The starting design is an 89-residue minibinder that lies across two helical stretches of its target, a DUF1874 domain-containing protein from Thermoproteaceae. All structures and binding outcomes here come from computational prediction, not measurement.

Target sequence: MTTYLSTAFSLQMLPEEDGEVTIKVRRVTAEEARELLSRGFVSVVGHELTAAIASSILGMNVAVNRAAIKLGRGDVLVVFQLLYGRLNQTRELTKQEVDEIINKGLYAFFMVTIKS

Starting binder sequence: NFADVVGRIAPNKKGPGLLEGAYKEIRKITEKALREIPDKKLAQEKIELAELVLFIIKVSYYKRNGISKTPEEVEEEVDKFFKKIEEEN

Computed backbone of the complex, before any changes:
């Protein structure tokens, strides 16, 4: 069992097998995310600024790691998603945008598991 | 990396020394970039990222401690800090 932290969920993370895969996604609070990550986790957050924002919100060290992962059954993925403007923004965040994200809580955490 | 700095400064801590630690680490990184990165564009990009990281740390600190600051006030504090580093180097 491995716990991961990412900024996205991708179909490439699922087992490479034919047939149906069922996943469970549950939105969780920052405190629940901290609890899920508290036992140790592998970061796959690829951007330094996003990792810094996540570290600040979680109160934990979120390393930058541009790695591809495969989720196994029994693994837990925590997804940190920014909810500011267009969710697919690729430009650098401004200081005003960072302030709004942190102070207005413009982010979400999700717990993703493979059910079957 | 900068996420390590944020993590070590641990938002769980509420003492005034948290910001002093942040200033110390960001200064160290900034001075190292000025001294050791020969490409001026790359050095400046690193420093701009350090600016944003310090801004994140201060915004988070003020929020956690119930201190009211506008983003403009926090930006001014960060700008003054980096201007001082530039004058010293």
């Amino acid at each position: 069992m491995t716990t991961y932290l990412s900024t996205a969920f991708s179909l490439q993370m699922l087992p490479e097998e034919d047939g149906e895969v069922t996943i469970k996604v549950r939105r969780v609070t920052a405190e629940e995310a901290r609890e899920l990550l508290s036992r140790g986790f592998v970061s796959v957050v690829g951007h330094e600024l996003t990792a810094a924002i996540a570290s600040s919100i979680l109160g934990m060290n979120v390393a930058v790691n541009r790695a591809a992962i495969k989720l196994g059954r029994g693994d837990v993925l925590v997804v940190f998603q920014l909810l500011y403007g267009r969710l697919n923004q690729t430009r650098e965040l401004t200081k005003q945008e960072v302030d709004e994200i942190i102070n207005k809580g413009l982010y979400a955490f999700f717990m993703v598991t493979i059910k079957s | 990396n900068f996420a390590d700095v944020v993590g070590r400064i641990a938002p769980n801590k509420k003492g005034p020394g948290l910001l002093e630690g942040a200033y110390k680490e960001i200064r160290k990184i900034t001075e190292k970039a000025l001294r050791e990165i020969p490409d001026k564009k790359l050095a400046q990009e690193k420093i701009e990222l350090a600016e944003l990281v310090l801004f994140i740390i201060k915004v988070s600190y003020y929020k956690r401690n119930g201190i009211s600051k506008t983003p403009e006030e926090v930006e001014e504090e960060v700008d003054k800090f980096f201007k001082k580093i530039e004058e010293e180097n």

The binder's third helix supplies the core: Leu52, Phe55, Ile56 and Val59 cover a largely nonpolar surface formed by target Leu49, Ile53, Val98, Ile102 and the stem of Lys95. Binder Glu51, Glu75 and Asp79 form salt bridges with that lysine. From the binder's first helix, Ala3 meets target Ala51, and Val6 meets target Ser55 and Ser56.

The V6A+L49V mutant shows poorer predicted binding than the start, which remains the baseline. Binder Ala6 touches target Ala52 instead of Ser55 and Ser56, while binder Val49 only grazes target Glu48. The first helix gains contacts, but the binder's Glu51 salt bridge disappears. The shorter side chains may seat the binder less well.

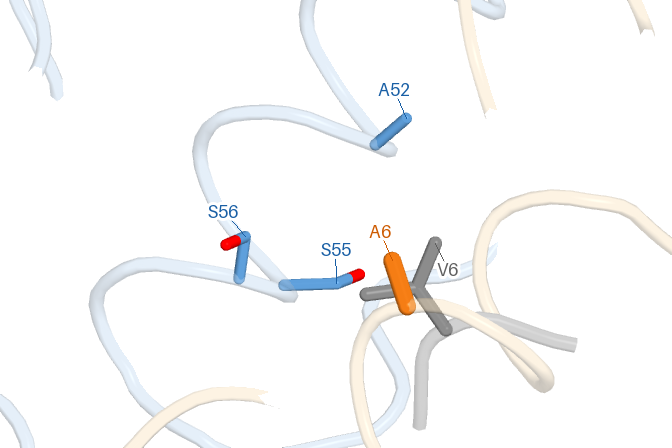
V6A near target Ala52, Ser55 and Ser56, with the old side chain gray, the new one orange and target residues blue. These views use one predicted model apiece and draw its polar contacts as dashes; a bond that most other predictions lack is treated as absent in the text.

The I56T+V59T mutations boost predicted affinity, and this mutant becomes the baseline. Binder Thr56 keeps target Ile53 and Val98 but lets go of Leu49, and binder Thr59 still rests on target Ile102. Threonine preserves a branched shape while adding a hydroxyl, but the contacts do not explain the gain.

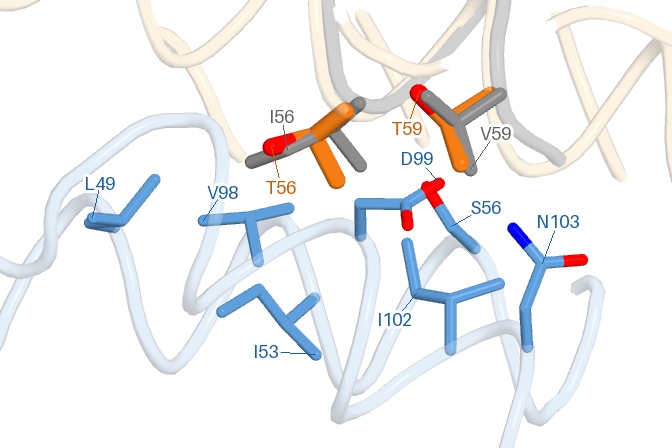
I56T+V59T with target Leu49, Ile53, Val98 and Ile102.

With P11E+F55R in place, modelled binding is far weaker than for the baseline, and no reliable pose emerges. Binder loop residue Pro11 normally touches target Gly59, and binder Phe55 covers target Lys95, Val98 and Asp99. Replacing that ring with a positive charge beside a lysine is a plausible cost.

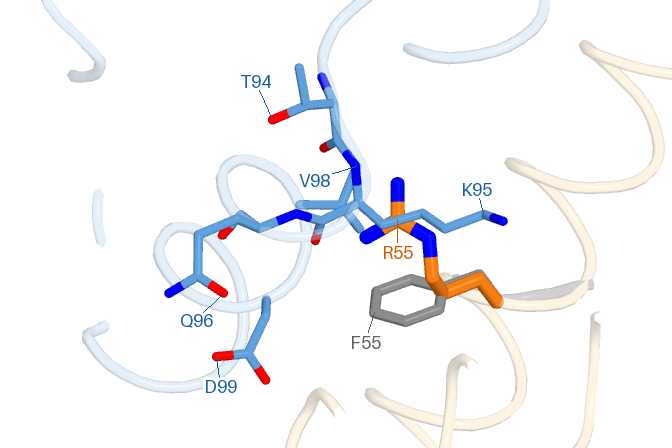
F55R laid onto the earlier pose, beside target Lys95, Val98 and Asp99.

The change K63M+E75Q makes the binder's predicted hold much looser, leaving its placement uncertain. In the baseline, binder Lys63 lies against target Ile102 and Asn103, and fourth-helix Glu75 pairs with target Lys95. Both mutations remove a charge, and glutamine cannot preserve the salt bridge.

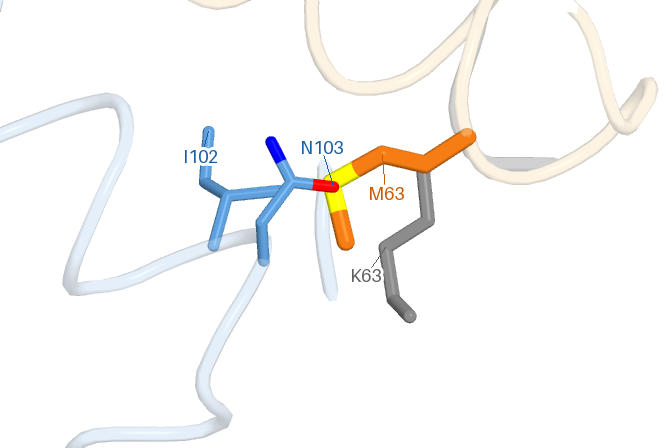
K63M laid onto the earlier pose, beside target Ile102 and Asn103.

The short version for F55Q+S60V: much worse predicted binding. The mutant has no dependable pose. Binder Ser60 only brushes target Ser56 and Ile102 in the baseline, so losing the broad aromatic face of binder Phe55 seems the likelier cause.

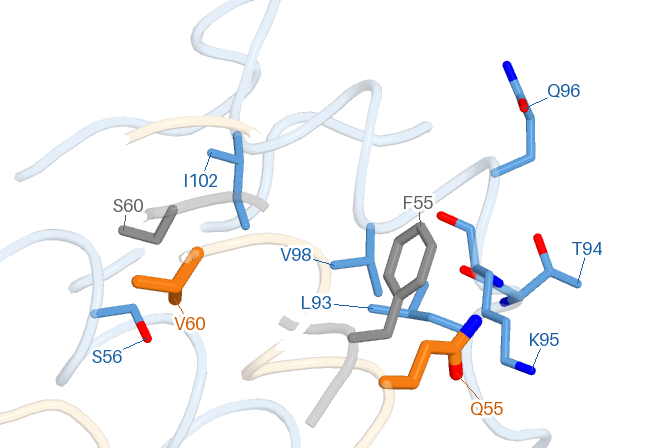
F55Q+S60V laid onto the earlier pose, near target Ser56, Lys95, Val98 and Ile102.

For the A3F+F55S mutant, the interface is expected to bind far worse, and no convincing complex forms. Phenylalanine may crowd the spot where binder Ala3 meets target Ala51, while serine is probably too small to cover target Lys95 and Val98.

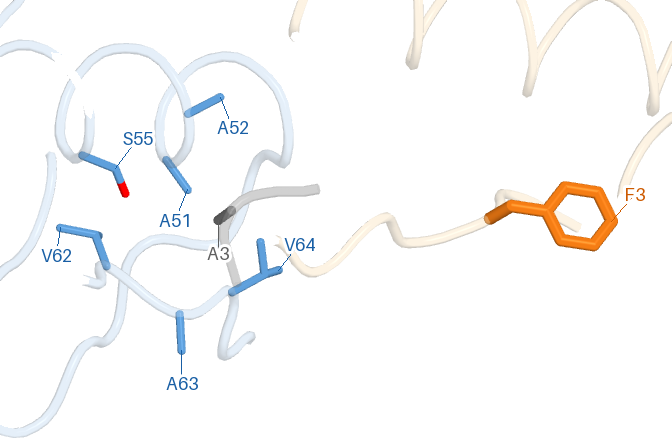
A3F laid onto the earlier pose, near target Ala51, Ser55 and Val62.

The A3N+L52F mutant shows poorer computed binding and adopts a different pose. Binder Asn3 loses the contact with target Ala51, and binder Phe52 meets target Lys95 and Val98 where leucine meets Leu49 and Lys95. Either added polarity or added bulk could drive the shift.

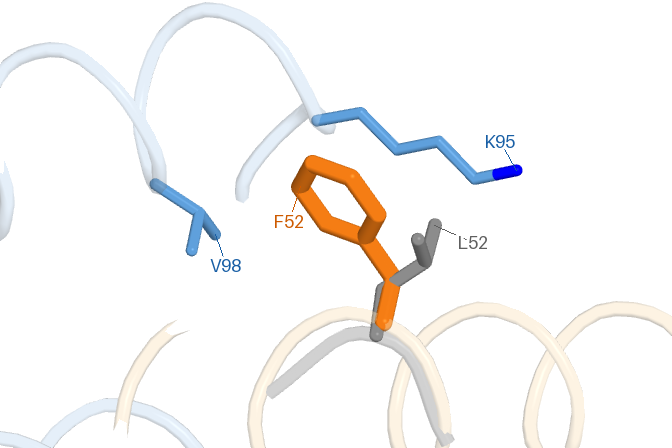
L52F with target Lys95 and Val98, the old binder laid onto the new pose.

The E51Y+D79I mutations severely compromise predicted affinity. Both remove salt bridges to target Lys95: binder Tyr51 merely leans on it, and Ile79 finds no lasting partner. Binder Pro71 also leaves target Gln96. Packing appears to be a poor substitute for charge pairing here.

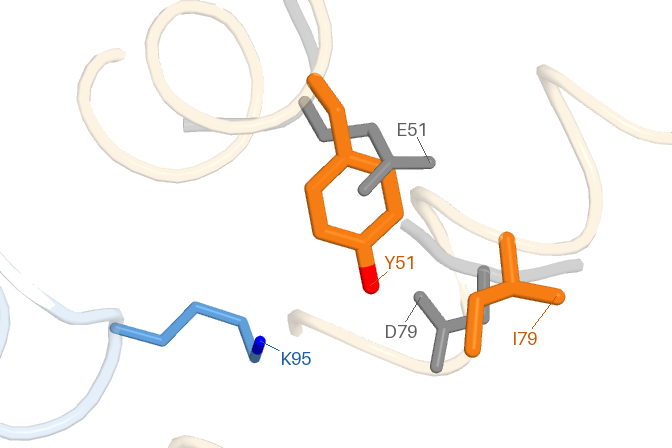
E51Y+D79I with target Lys95.

With G7A+L52E in place, predicted binding is much weaker than for the baseline, without a trustworthy pose. Binder Gly7 skims target Ser55, Met60 and Asn61, so a methyl group there may be awkward. Binder Glu52 would put a charge against nonpolar target Leu49, probably outweighing any attraction to nearby Lys95.

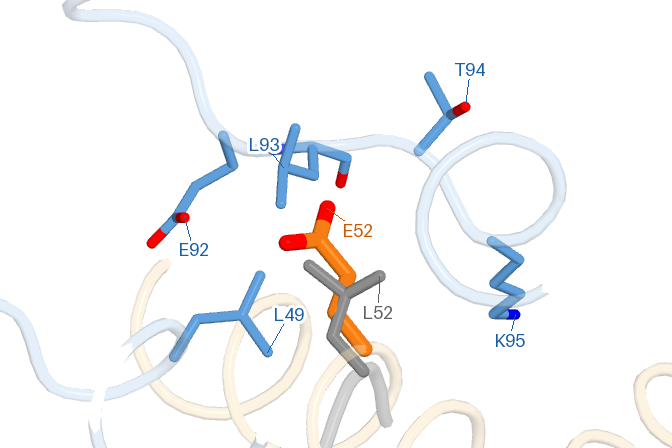
L52E laid onto the earlier pose, near target Leu49, Glu92 and Lys95.

The change V6I+P11L leaves the modelled hold about as tight as before and is not carried forward. Binder Ile6 keeps target Ala52 and trades Ser55 and Ser56 for Glu48. Binder Leu11 loses target Gly59, and binder Pro71 loses target Gln96, suggesting that these peripheral contacts are negotiable.

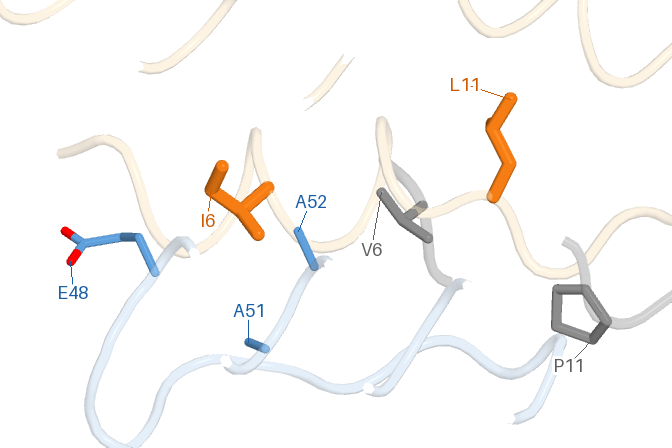
V6I+P11L with target Glu48, Ala51 and Ala52, the old binder laid onto the new pose.

In short, V53D+F55H is predicted to bind far worse, with no well-defined placement. Aspartate puts a charge where binder Val53 touches target Ala52, and histidine offers target Lys95 and Val98 a smaller, more polar ring. Both plausibly erode the nonpolar face of the binder's third helix.

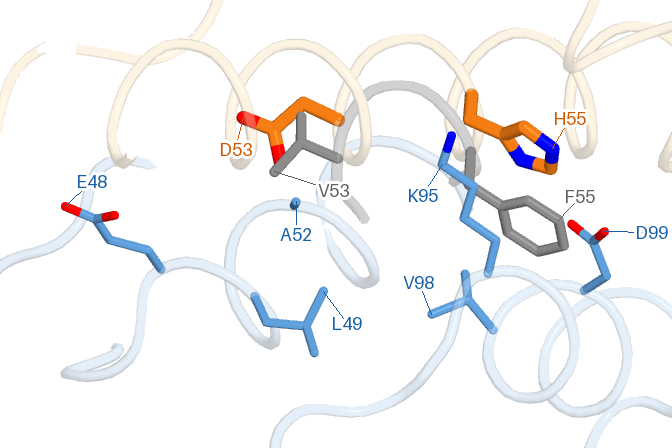
V53D+F55H with target Ala52, Lys95, Val98 and Asp99.

For the L49A+F55E mutant, the modelled interface binds far worse and rearranges. Binder residue 49 moves from target Glu48 to Val25 and Arg26, while binder Glu55 holds none of the ring's former contacts. An acid may be unwelcome beside target Val98 and Asp99.

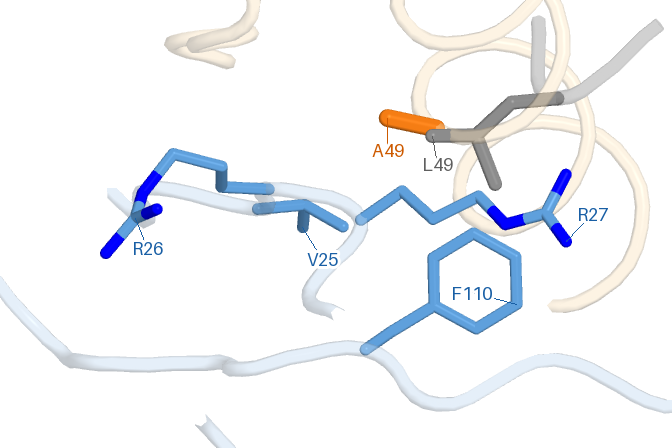
L49A with target Val25 and Arg26, the old binder laid onto the new pose.

The T56L+S60V mutant shows better predicted binding and becomes the baseline, retaining Thr59. Binder Leu56 keeps target Ile53 and Val98 and adds Ala52, Ser56 and Ile102, while binder Val60 turns a glancing touch on target Ile102 into firm packing. Binder Leu49 also gains target Leu49, and binder Leu52 gains target Thr94. The new side chains appear to fill the space between the target's helices more completely.

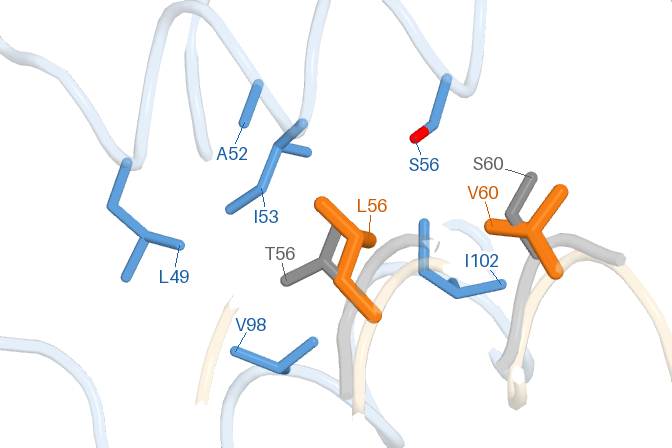
T56L+S60V with target Ala52, Ile53, Ser56, Val98 and Ile102.

The N1H+T59Q mutations sharply compromise computed affinity. The binder's first residue moves from grazing target Glu48 to resting on Val64, and binder Gln59 exchanges packing against target Ile102 for a hydrogen bond to Asp99. Binder Phe2 loses its backbone hydrogen bond to target Glu48, and binder Lys63 leaves target Ile102. Reduced cover of that isoleucine may contribute.

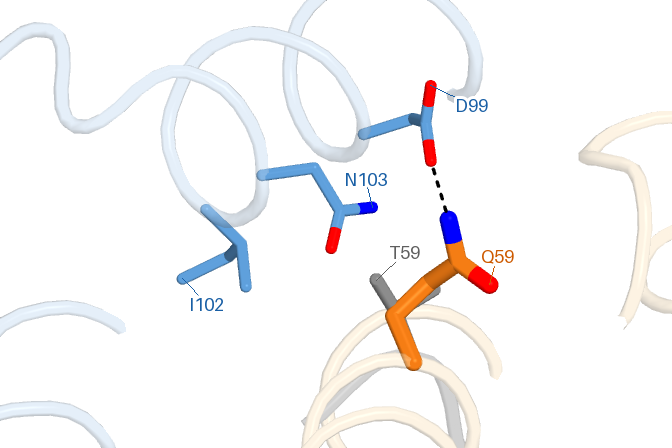
T59Q with target Asp99, Ile102 and Asn103.

With A43L+Q44K in place, predicted binding is about the same as for the baseline, which stands. Both positions lie early in the binder's third helix and make no persistent target contact before or after mutation.

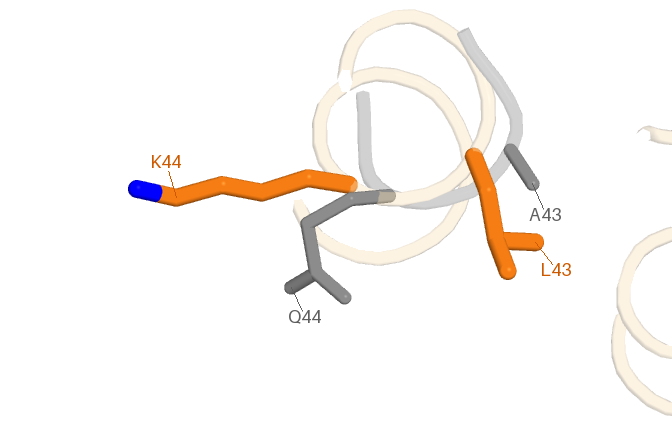
A43L+Q44K, with no target residue close enough to draw.

The change L52M+L56I loosens the binder's expected hold. Binder Met52 trades target Glu92 for Val98, while binder Ile56 retains only target Ile53 and Val98. Binder Val60 gains target Ser56, but the binder's Phe2 hydrogen bond, its Asp79 salt bridge and the contact between the two chains' Leu49 residues vanish. Isoleucine branches closer to the backbone than leucine and may fit this space less fully.

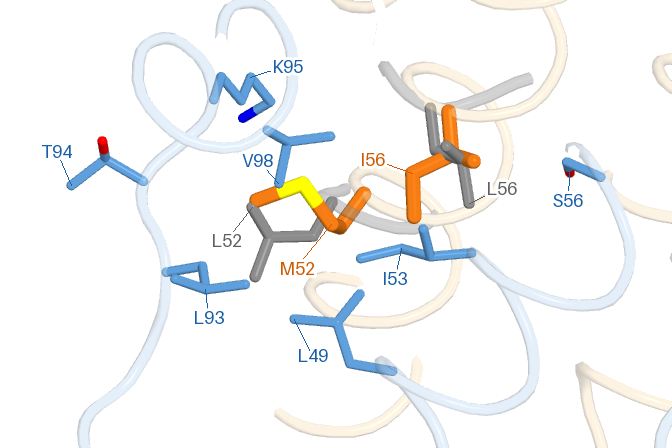
L52M+L56I with target Leu49, Ile53, Lys95 and Val98.

The short version for A3I+L52F: much worse computed binding. Binder Ile3 spreads beyond target Ala51 to Glu48, Ala52, Val62 and Val64, and binder Phe52 swaps target Glu92 for Leu93 and Val98. Despite further gains elsewhere, binder Phe2 and Leu49 both lose target Glu48. The added bulk may displace more useful interactions.

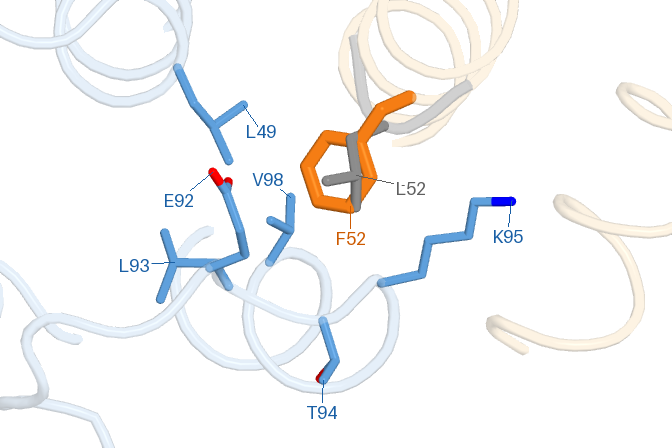
L52F with target Leu49, Leu93, Thr94, Lys95 and Val98.

For the L52K+F55R mutant, the interface is predicted to bind far worse, and its geometry is unresolved. The original binder residues flank target Lys95 and cover Leu49 and Val98. Positive charges here probably repel the lysine while sacrificing nonpolar packing.

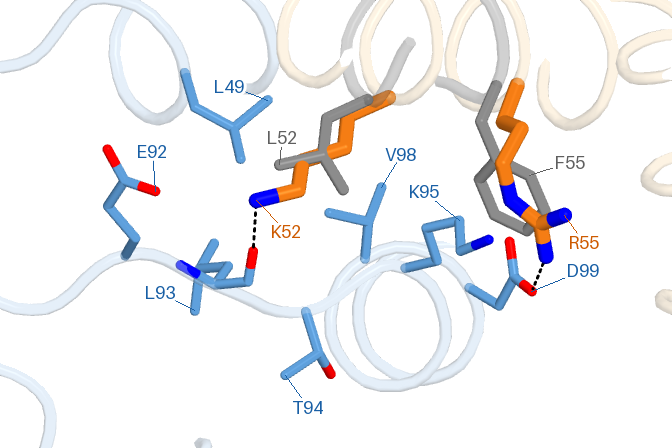
L52K+F55R with target Leu49, Lys95, Val98 and Asp99.

The V53F+L56Y mutant shows much poorer predicted binding, with no credible docking arrangement. In the baseline, binder Val53 lightly touches target Leu49 and Ala52, while binder Leu56 nestles among target Ile53, Val98 and Ile102. Two aromatic rings probably need more room than is available.

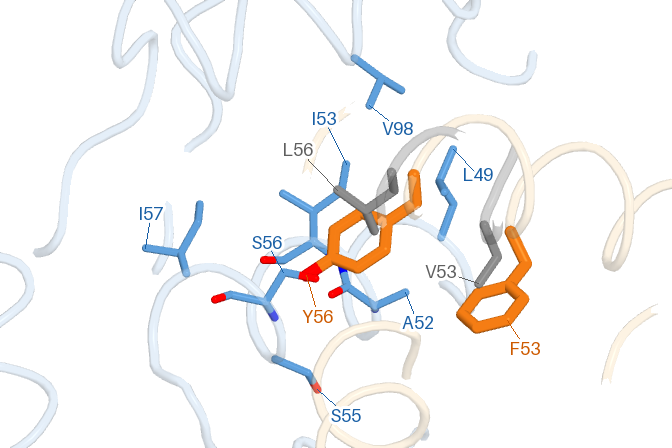
V53F+L56Y laid onto the earlier pose, near target Leu49, Ala52, Ile53 and Val98.

The best design overall carries I56L+V59T+S60V relative to the start. It is predicted to bind far better, with a confidently modelled interface.

Final binder sequence: NFADVVGRIAPNKKGPGLLEGAYKEIRKITEKALREIPDKKLAQEKIELAELVLFLIKTVYYKRNGISKTPEEVEEEVDKFFKKIEEEN

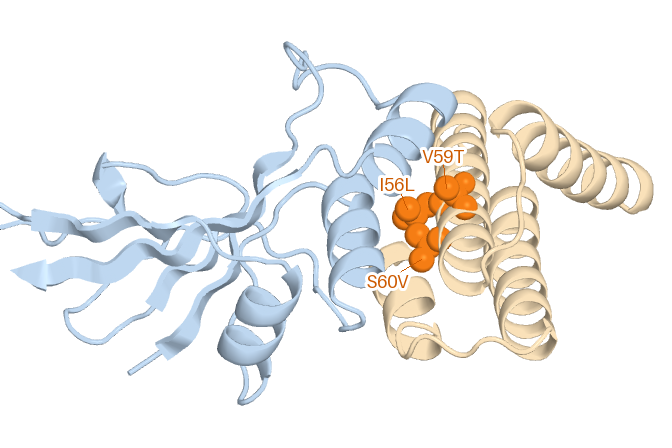
The final complex, with the target pale blue, the binder pale orange and side chains that differ from the start as orange spheres.

The predictions favor a closely fitted nonpolar face over target Leu49, Ile53, Val98 and Ile102. On the binder, that means leucine at 52 and 56, phenylalanine at 55, and compact residues such as Thr59 and Val60. They also favor acids at binder positions 51, 75 and 79 around target Lys95, a small residue at binder position 3, and keeping binder Phe2 and Leu49 against target Glu48. Binder positions 43 and 44 look tolerant, as does the combination V6I+P11L.

The predictions disfavor mutants with a charge at binder position 52, a polar or charged replacement at 55, aromatic bulk at 52, 53 or 56, or fewer acids around target Lys95. Because every mutant changes two residues at once, these individual preferences remain inferences. Together they suggest that fit and charge pairing matter more than simply adding contacts.